User: The target is a T9SS type A sorting domain-containing protein from Fulvivirga kasyanovii.

Target sequence: KSGELSVFPNPTSGVLNIKQDGRFSRITIYNLMGQVVLAKDIVFQNEVVMLSFLQPGQYILELTGKSESVKLNIQKHR

Starting nanobody, numbered sequentially along the chain: QVQLQESGGGLVQAGGSLRVSCAASGRTISDYNMAWFRQAPGKEREFLAAMLTSGIKVYGDSVRGRFTISRDYAKNSVDLQLDGLRPEDTAVYYCAAARGQFLTLRARGFDYWGQGTQVTVSS

Predicted starting complex, target first:
């Protein structure tokens, strides 16, 4: 049965929640220059990622599974 | 290859509901990641929701909890139920499709587009 992927809040002030059905095992966050600013393995269906160290701006969040990936925009505000 | 046609737009009062539908022809929707975007005047297209080929549903945070994506294989369509509508939801709603396992949930990540359906939410 199909699951759901949710990433919130977006915009975020420094806390990012990731809910998923276990198909993704890694997150990578890039700045707009393509540089990796965070990479983390995820093992739980509900993960909390702390981004307070990042400067405000736009970022790309990539979720990677065994044979698939999804990229989405994240806006970090103050 | 795949051709998309949106329908179901219209005028609705704040707090109301509307269902927009994306009928696909030429190919079955099961072969595509299907998504809904919207564009208000002067703004970039905003990602709303996607149904991945794997069956995973993804929602943009601005609409999470209010919008629900579903697919109807008999009608070869992907629908978006719009609940709790607000005036800021006023926009042209677009259906989009992309093949593959490596998807970017931005407008540039999708190859096929419908012409859009207008949703207007009055206060």
């Amino acid at each position: 049965k199909s699951g759901e992927l949710s990433v919130f809040p977006n915009p975020t002030s420094g806390v990012l929640n990731i809910k998923q059905d276990g198909r993704f095992s890694r997150i990578t966050i890039y700045n707009l220059m393509g540089q990796v600013v965070l990479a983390k393995d995820i093992v739980f269906q509900n993960e909390v990622v702390m981004l307070s160290f990042l400067q405000p701006g736009q970022y790309i969040l990539e979720l990677t599974g065994k044979s698939e990936s999804v990229k989405l925009n994240i806006q970090k505000h103050r | 290859q795949v051709q998309l046609q949106e329908s179901g737009g219209g005028l609705v009062q704040a707090g109301g509901s509307l269902r927009v539908s994306c009928a696909a022809s030429g190919r079955t929707i099961s072969d595509y990641n299907m998504a809904w975007f919207r564009q208000a005047p002067g703004k970039e297209r905003e990602f709303l929701a996607a149904m991945l080929t794997s069956g995973i549903k993804v929602y943009g945070d601005s609409v999470r909890g209010r919008f629900t994506i579903s697919r109807d294989y008999a009608k070869n369509s992907v629908d978006l139920q719009l609940d709790g509508l607000r005036p800021e939801d006023t926009a042209v709603y677009y259906c989009a499709a992309a093949r593959g396992q490596f998807l970017t949930l931005r407008a540039r990540g999708f190859d096929y587009w419908g012409q859009g359906t207008q949703v207007t939410v009055s206060s």

Model: Every structure and binding outcome here is a computed prediction, with nothing measured in an assay.

User: I need a binder at least as good as the starting design. Does S54G/F102L clear that bar?

Model: No, it is predicted to fall far short. The binder's Ser54, in CDR2, hydrogen-bonds to target Arg23 through both backbone and side chain, while Phe102, in CDR3, only grazes target Ser67, Glu68 and Ser69. The variant has no reliable pose. Losing the serine hydroxyl may matter, but either swap could be responsible.

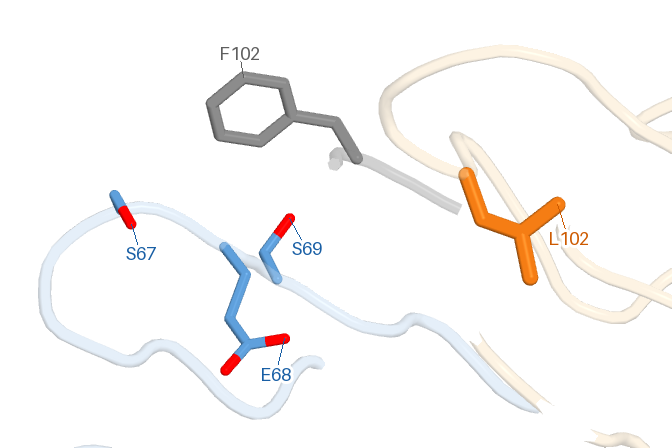
F102L overlaid on the earlier pose near target Ser67, Glu68 and Ser69, with the old side chain gray, the new one orange and target residues blue. The close-ups each come from a single predicted structure, whose polar contacts are dashed; the discussion ignores those that don't recur across predictions.

User: Is Q101R/R106N, in CDR3, a gain or a loss for binding?

Model: A predicted gain. Arg101, like the glutamine, rests against target Glu68 and makes a backbone hydrogen bond with target Ser69. Asn106 hydrogen-bonds to target Asn73, where the arginine only packed. The new bond and a positive charge beside Glu68 could both help. The pair carries forward as the running best.

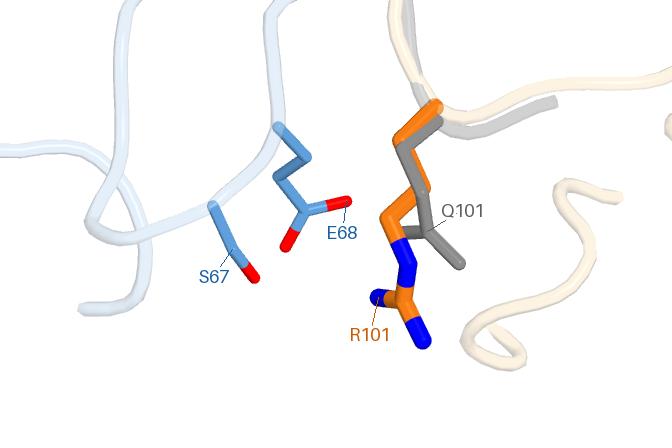
Q101R beside target Ser67 and Glu68.

User: Statement: L52A/G55Q would impair recognition of the target. True?

Model: True, and severely so in the prediction, which settles on no dependable pose. Both positions are in CDR2, where Leu52 only brushes target Val70, and Gly55 skims target Ser2 and Gly3. Such faint contacts don't explain the loss. Leu52 might support the loop's shape, but its effect isn't isolated.

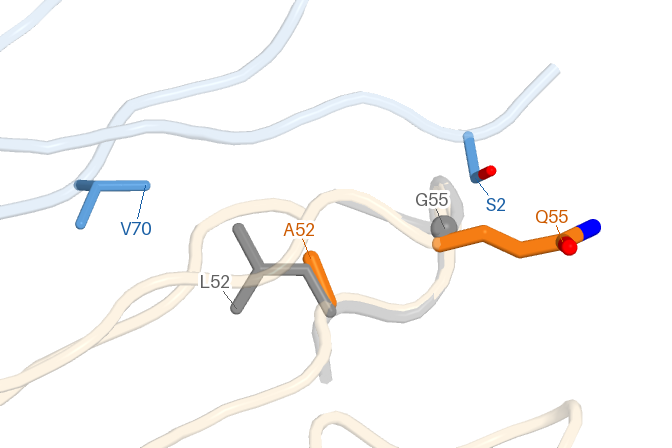
G55Q and L52A overlaid on the earlier pose, with target Ser2 and Val70.

User: Could S54P weaken the interaction?

Model: Yes, it is expected to weaken it greatly. In the running best, Ser54 makes a backbone hydrogen bond to target Arg23; with proline, the model cannot place the binder with confidence. Proline restricts the backbone and has no amide hydrogen, so it may distort this part of CDR2.

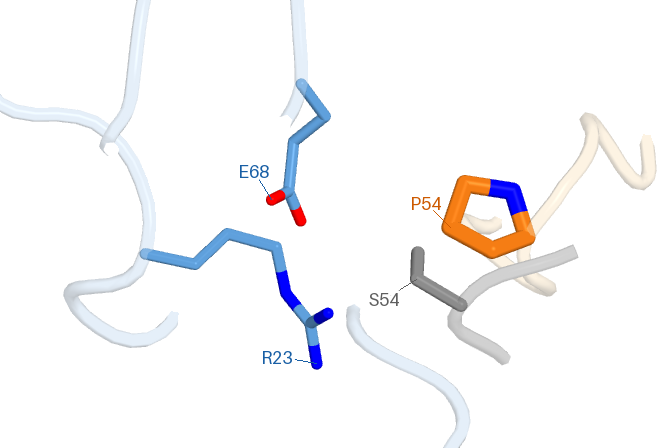
S54P near target Arg23 and Glu68.

User: What's the effect of K57T/L105G on binding?

Model: Negative, by a wide predicted margin. Lys57, in CDR2, pairs its backbone with target Gly3 and Leu5. Leu105, in CDR3, does the same with target Lys71 and packs against target Val70 and Leu72. No trustworthy pose remains. Glycine plausibly strips that hydrophobic patch of its partner, though the threonine may contribute.

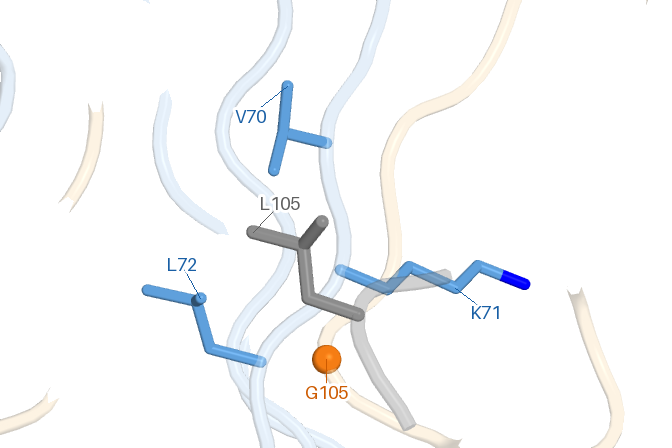
L105G overlaid on the earlier pose, with target Val70, Lys71 and Leu72.

User: Does L103H at least match the running best?

Model: No, its predicted binding falls short. Leu103, in CDR3, forms backbone hydrogen bonds with the target strand at Ser69 and Lys71, and histidine keeps them. The contacts therefore don't account for the drop, though a polar ring may fit less well here than leucine.

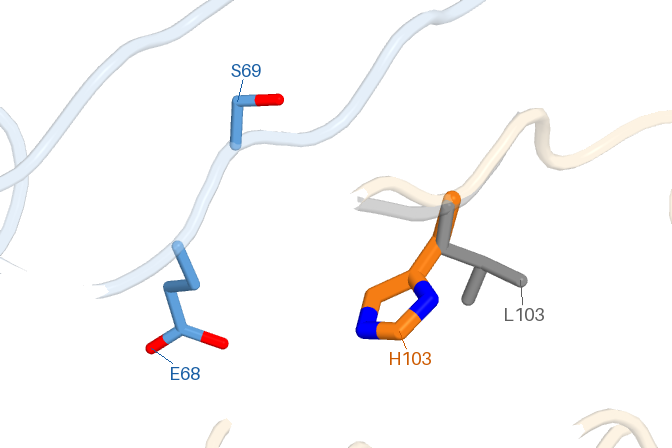
L103H next to target Glu68 and Ser69.

User: And R101G, gain or loss?

Model: A large predicted loss. Arg101 lies against target Glu68 and pairs its backbone with target Ser69, whereas the glycine variant has no convincing pose. Removing the side chain presumably costs that packing and loosens a stretch of CDR3 that needs to line up with the target strand.

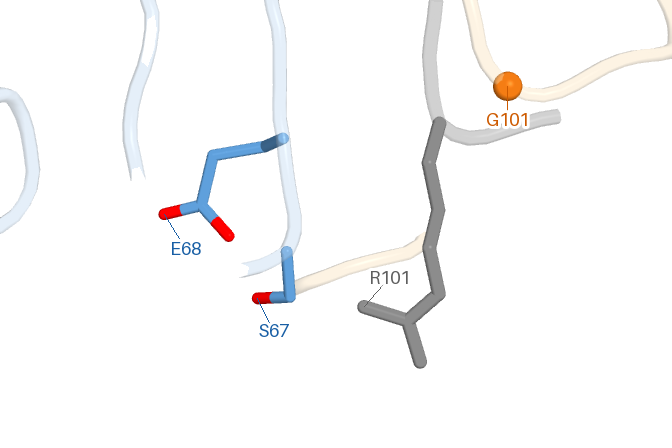
R101G beside target Ser67 and Glu68.

User: Statement: I56V/F102W would impair recognition. True?

Model: True, modelled recognition is poorer. In CDR2, Ile56 contacts target Arg23 and Phe24, but the shorter valine reaches only Arg23. At binder position 102, phenylalanine now leans on target Glu68, and tryptophan shifts to Ser69. Losing the hydrophobic contact with Phe24 is a plausible cost, although the swaps can't be separated.

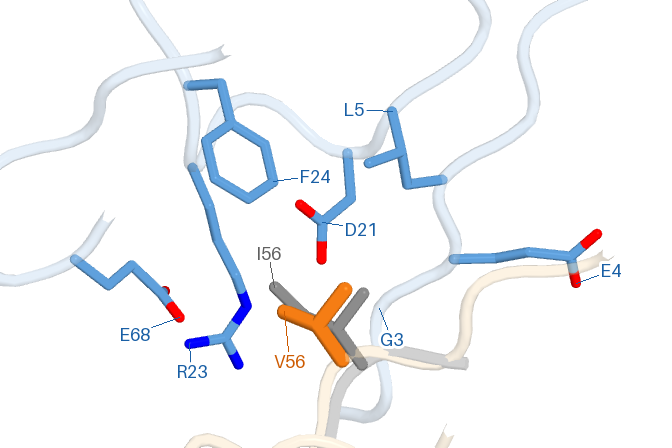
I56V among target Leu5, Arg23, Phe24 and their neighbours.

User: Could S54R/L103M weaken the interaction?

Model: Yes, the prediction is that it does. Arg54 keeps the backbone bond to target Arg23 and adds packing against target Glu68, but brings its positive charge close to that of Arg23. Met103 retains the backbone bonds to target Ser69 and Lys71. Repulsion is a reasonable suspect, without clearing the methionine.

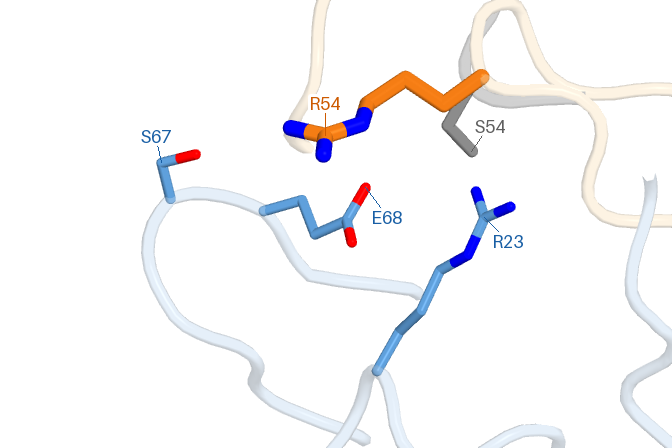
S54R near target Arg23, Ser67 and Glu68.

User: What does I56G do to binding?

Model: Negative, the model says. Isoleucine's packing against target Arg23 and Phe24 gives way to glancing contact with Gly3 and Arg23. The binder's Arg101 also loses its contact with target Glu68. This single swap suggests that position 56 needs a side chain to fill the space by Phe24.

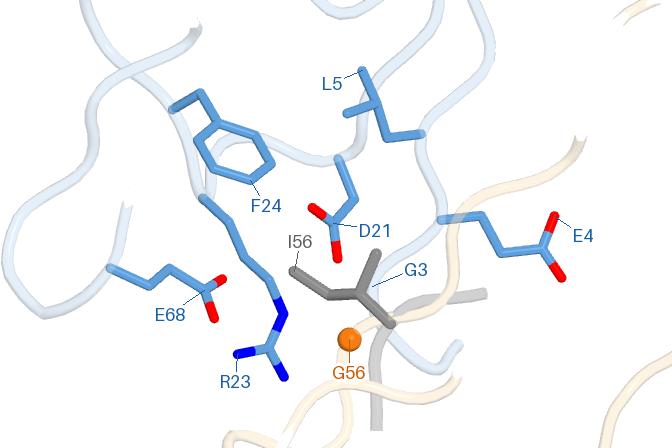
I56G among target Gly3, Arg23, Phe24 and Glu68.

User: Does S54Y/L105D reach the level of the running best?

Model: No, it is predicted to be far below it, with no credible pose. Tyrosine puts a large ring where Ser54 bonds to target Arg23, and aspartate puts a charge where Leu105 meets target Val70 and Leu72. Burying a charge against hydrophobic residues is usually costly, but either swap could do the damage.

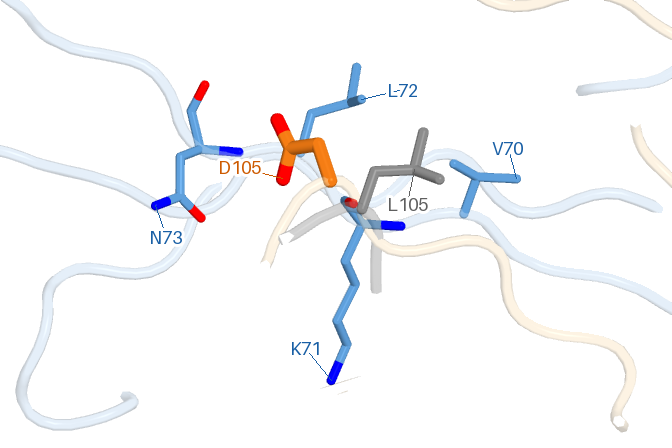
L105D overlaid on the earlier pose, with target Val70, Lys71, Leu72 and Asn73.

User: Would you call L103F a gain or a loss?

Model: A heavy loss, as computed. Leu103 holds backbone bonds to target Ser69 and Lys71, and with phenylalanine the pose becomes uncertain. Since histidine also does worse, rings may be hard to accommodate here, even though the position's contacts run through its backbone.

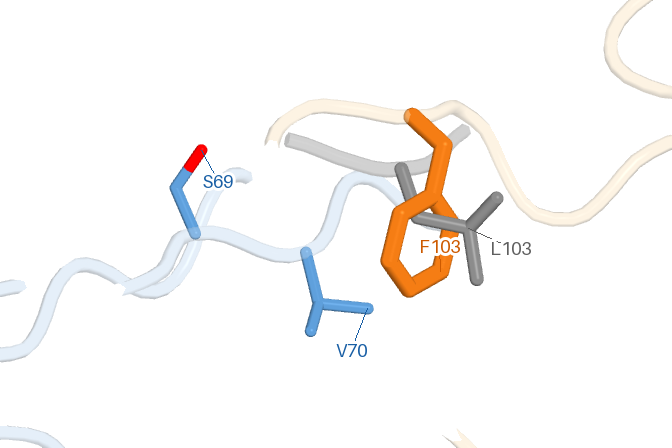
L103F next to target Ser69 and Val70.

User: Statement: N106S would impair recognition. True?

Model: Not true; predicted recognition stays about steady. The binder's Asn106 hydrogen-bonds to target Asn73, which serine hardly reaches. That bond therefore seems dispensable, so the earlier gain may owe more to Arg101 or to removing Arg106. The running best keeps its asparagine.

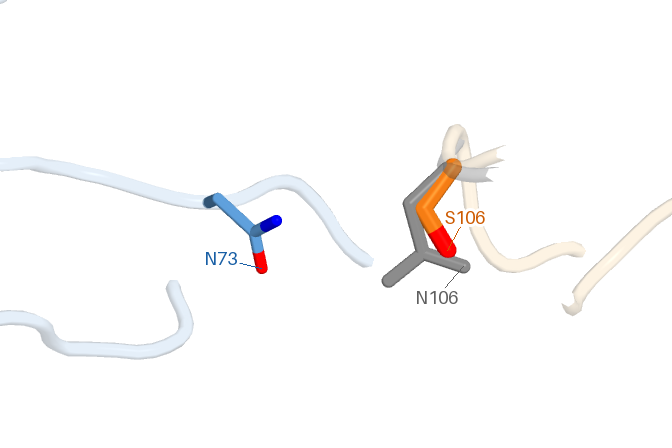
N106S beside target Asn73.

User: Could G55K/F110M weaken the interaction?

Model: Unlikely; it is predicted to strengthen it. Where Gly55 only skims the start of the target chain, Lys55 packs against Ser2 and makes a backbone hydrogen bond with Gly3, apparently extending the pairing of CDR2 with that strand. Neither residue at position 110, in CDR3, has a lasting target contact, though an indirect effect is possible. Both swaps join the running best.

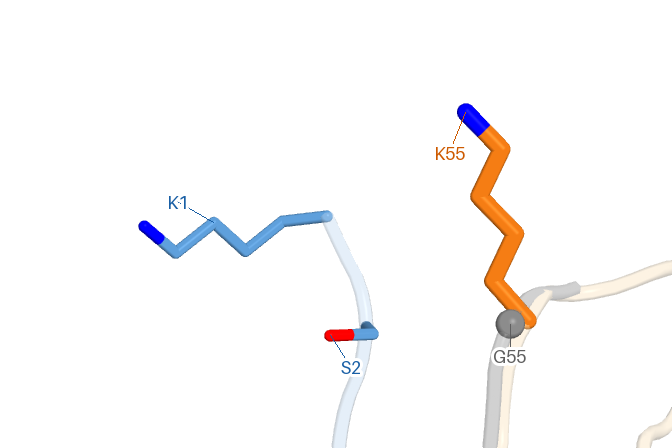
G55K near target Lys1 and Ser2.

User: What's the effect of I56Y/R101K?

Model: Negative, and strongly so in the prediction. Tyr56 keeps target Arg23 and Phe24, adds Gly3, Glu4, Leu5 and Asp21, and hydrogen-bonds to Asp21 and the Glu4 backbone. The binder's Lys57 gains target Glu4, while Lys55 loses target Ser2. Lys101 keeps the backbone bond to target Ser69 but gives up arginine's packing against Ser67 and Glu68. That loss, or crowding by tyrosine, may outweigh the additions: more contacts need not mean a better design.

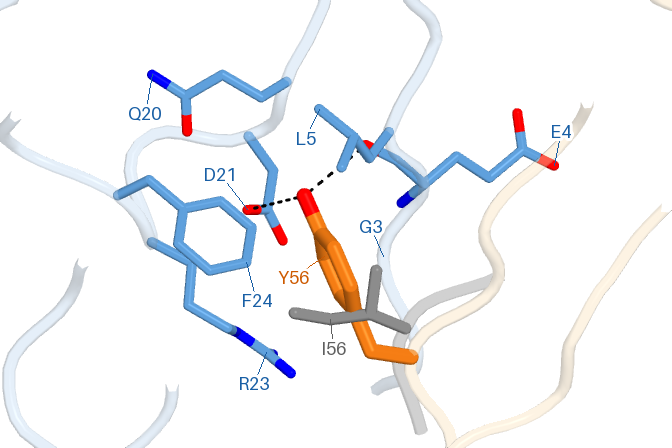
I56Y among target Gly3, Glu4, Leu5, Asp21, Arg23 and Phe24.

User: Is I56L at least as good as the running best?

Model: Yes, and it is predicted to surpass it. Leucine keeps isoleucine's contacts with target Arg23 and Phe24 and also reaches Gly3, Glu4 and Leu5. Elsewhere, the binder's Ser54 regains its side-chain hydrogen bond to target Arg23, and Arg101 gains one to target Ser67. Leucine has the same volume but branches farther from the backbone, which seems to fit this site better. It becomes the running best.

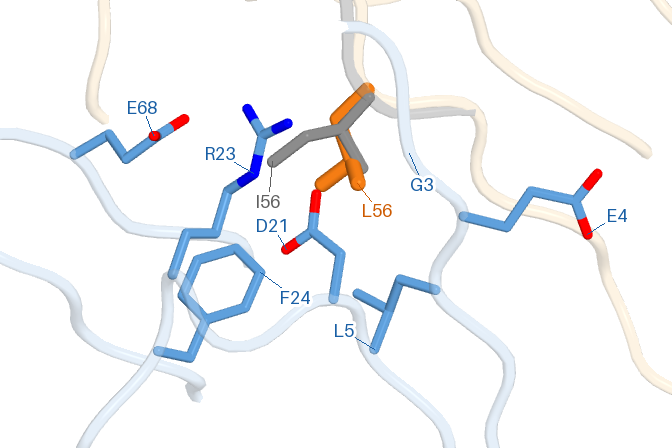
I56L among target Gly3, Glu4, Leu5, Arg23 and Phe24.

User: Which design comes out on top overall?

Model: The one carrying G55K/I56L/Q101R/R106N/F110M. Its predicted binding is far better than the starting design's, and its interface is modelled with confidence.

Final sequence: QVQLQESGGGLVQAGGSLRVSCAASGRTISDYNMAWFRQAPGKEREFLAAMLTSKLKVYGDSVRGRFTISRDYAKNSVDLQLDGLRPEDTAVYYCAAARGRFLTLNARGMDYWGQGTQVTVSS

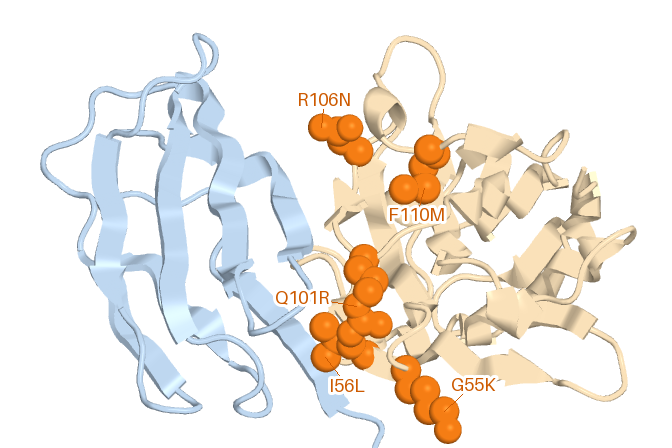
The whole final complex, with the target pale blue, the binder pale orange and side chains that differ from the start as orange spheres.

User: What does this target want from a binder?

Model: The predictions favor backbone pairing along two target strands. The binder's Lys57 and Tyr59 pair with the stretch from target Gly3 to Leu5, while Arg101, Leu103 and Leu105 pair with target Ser69 and Lys71. The framework adds support, with Phe47 against target Leu72, and Asp61 and Arg64 together covering target Ser6 and Phe8 through Asn10.

In CDR2, they favor a small polar serine at 54, facing target Arg23, and a medium hydrophobic side chain at 56, best leucine, between target Leu5 and Phe24. Lys55 arrives in an improving pair, though its contacts don't persist in the final model.

In CDR3, they favor arginine at 101 against target Ser67 and Glu68, leucine at 103, and leucine at 105 over target Val70 and Leu72. Position 106 accepts asparagine or serine.

The clearest things to avoid, each tested alone, are proline at 54, glycine at 56 or 101, and histidine or phenylalanine at 103. Bulk or positive charge at 54, and glycine or aspartate at 105, also look unfavorable in the predictions, though that evidence comes only from paired swaps.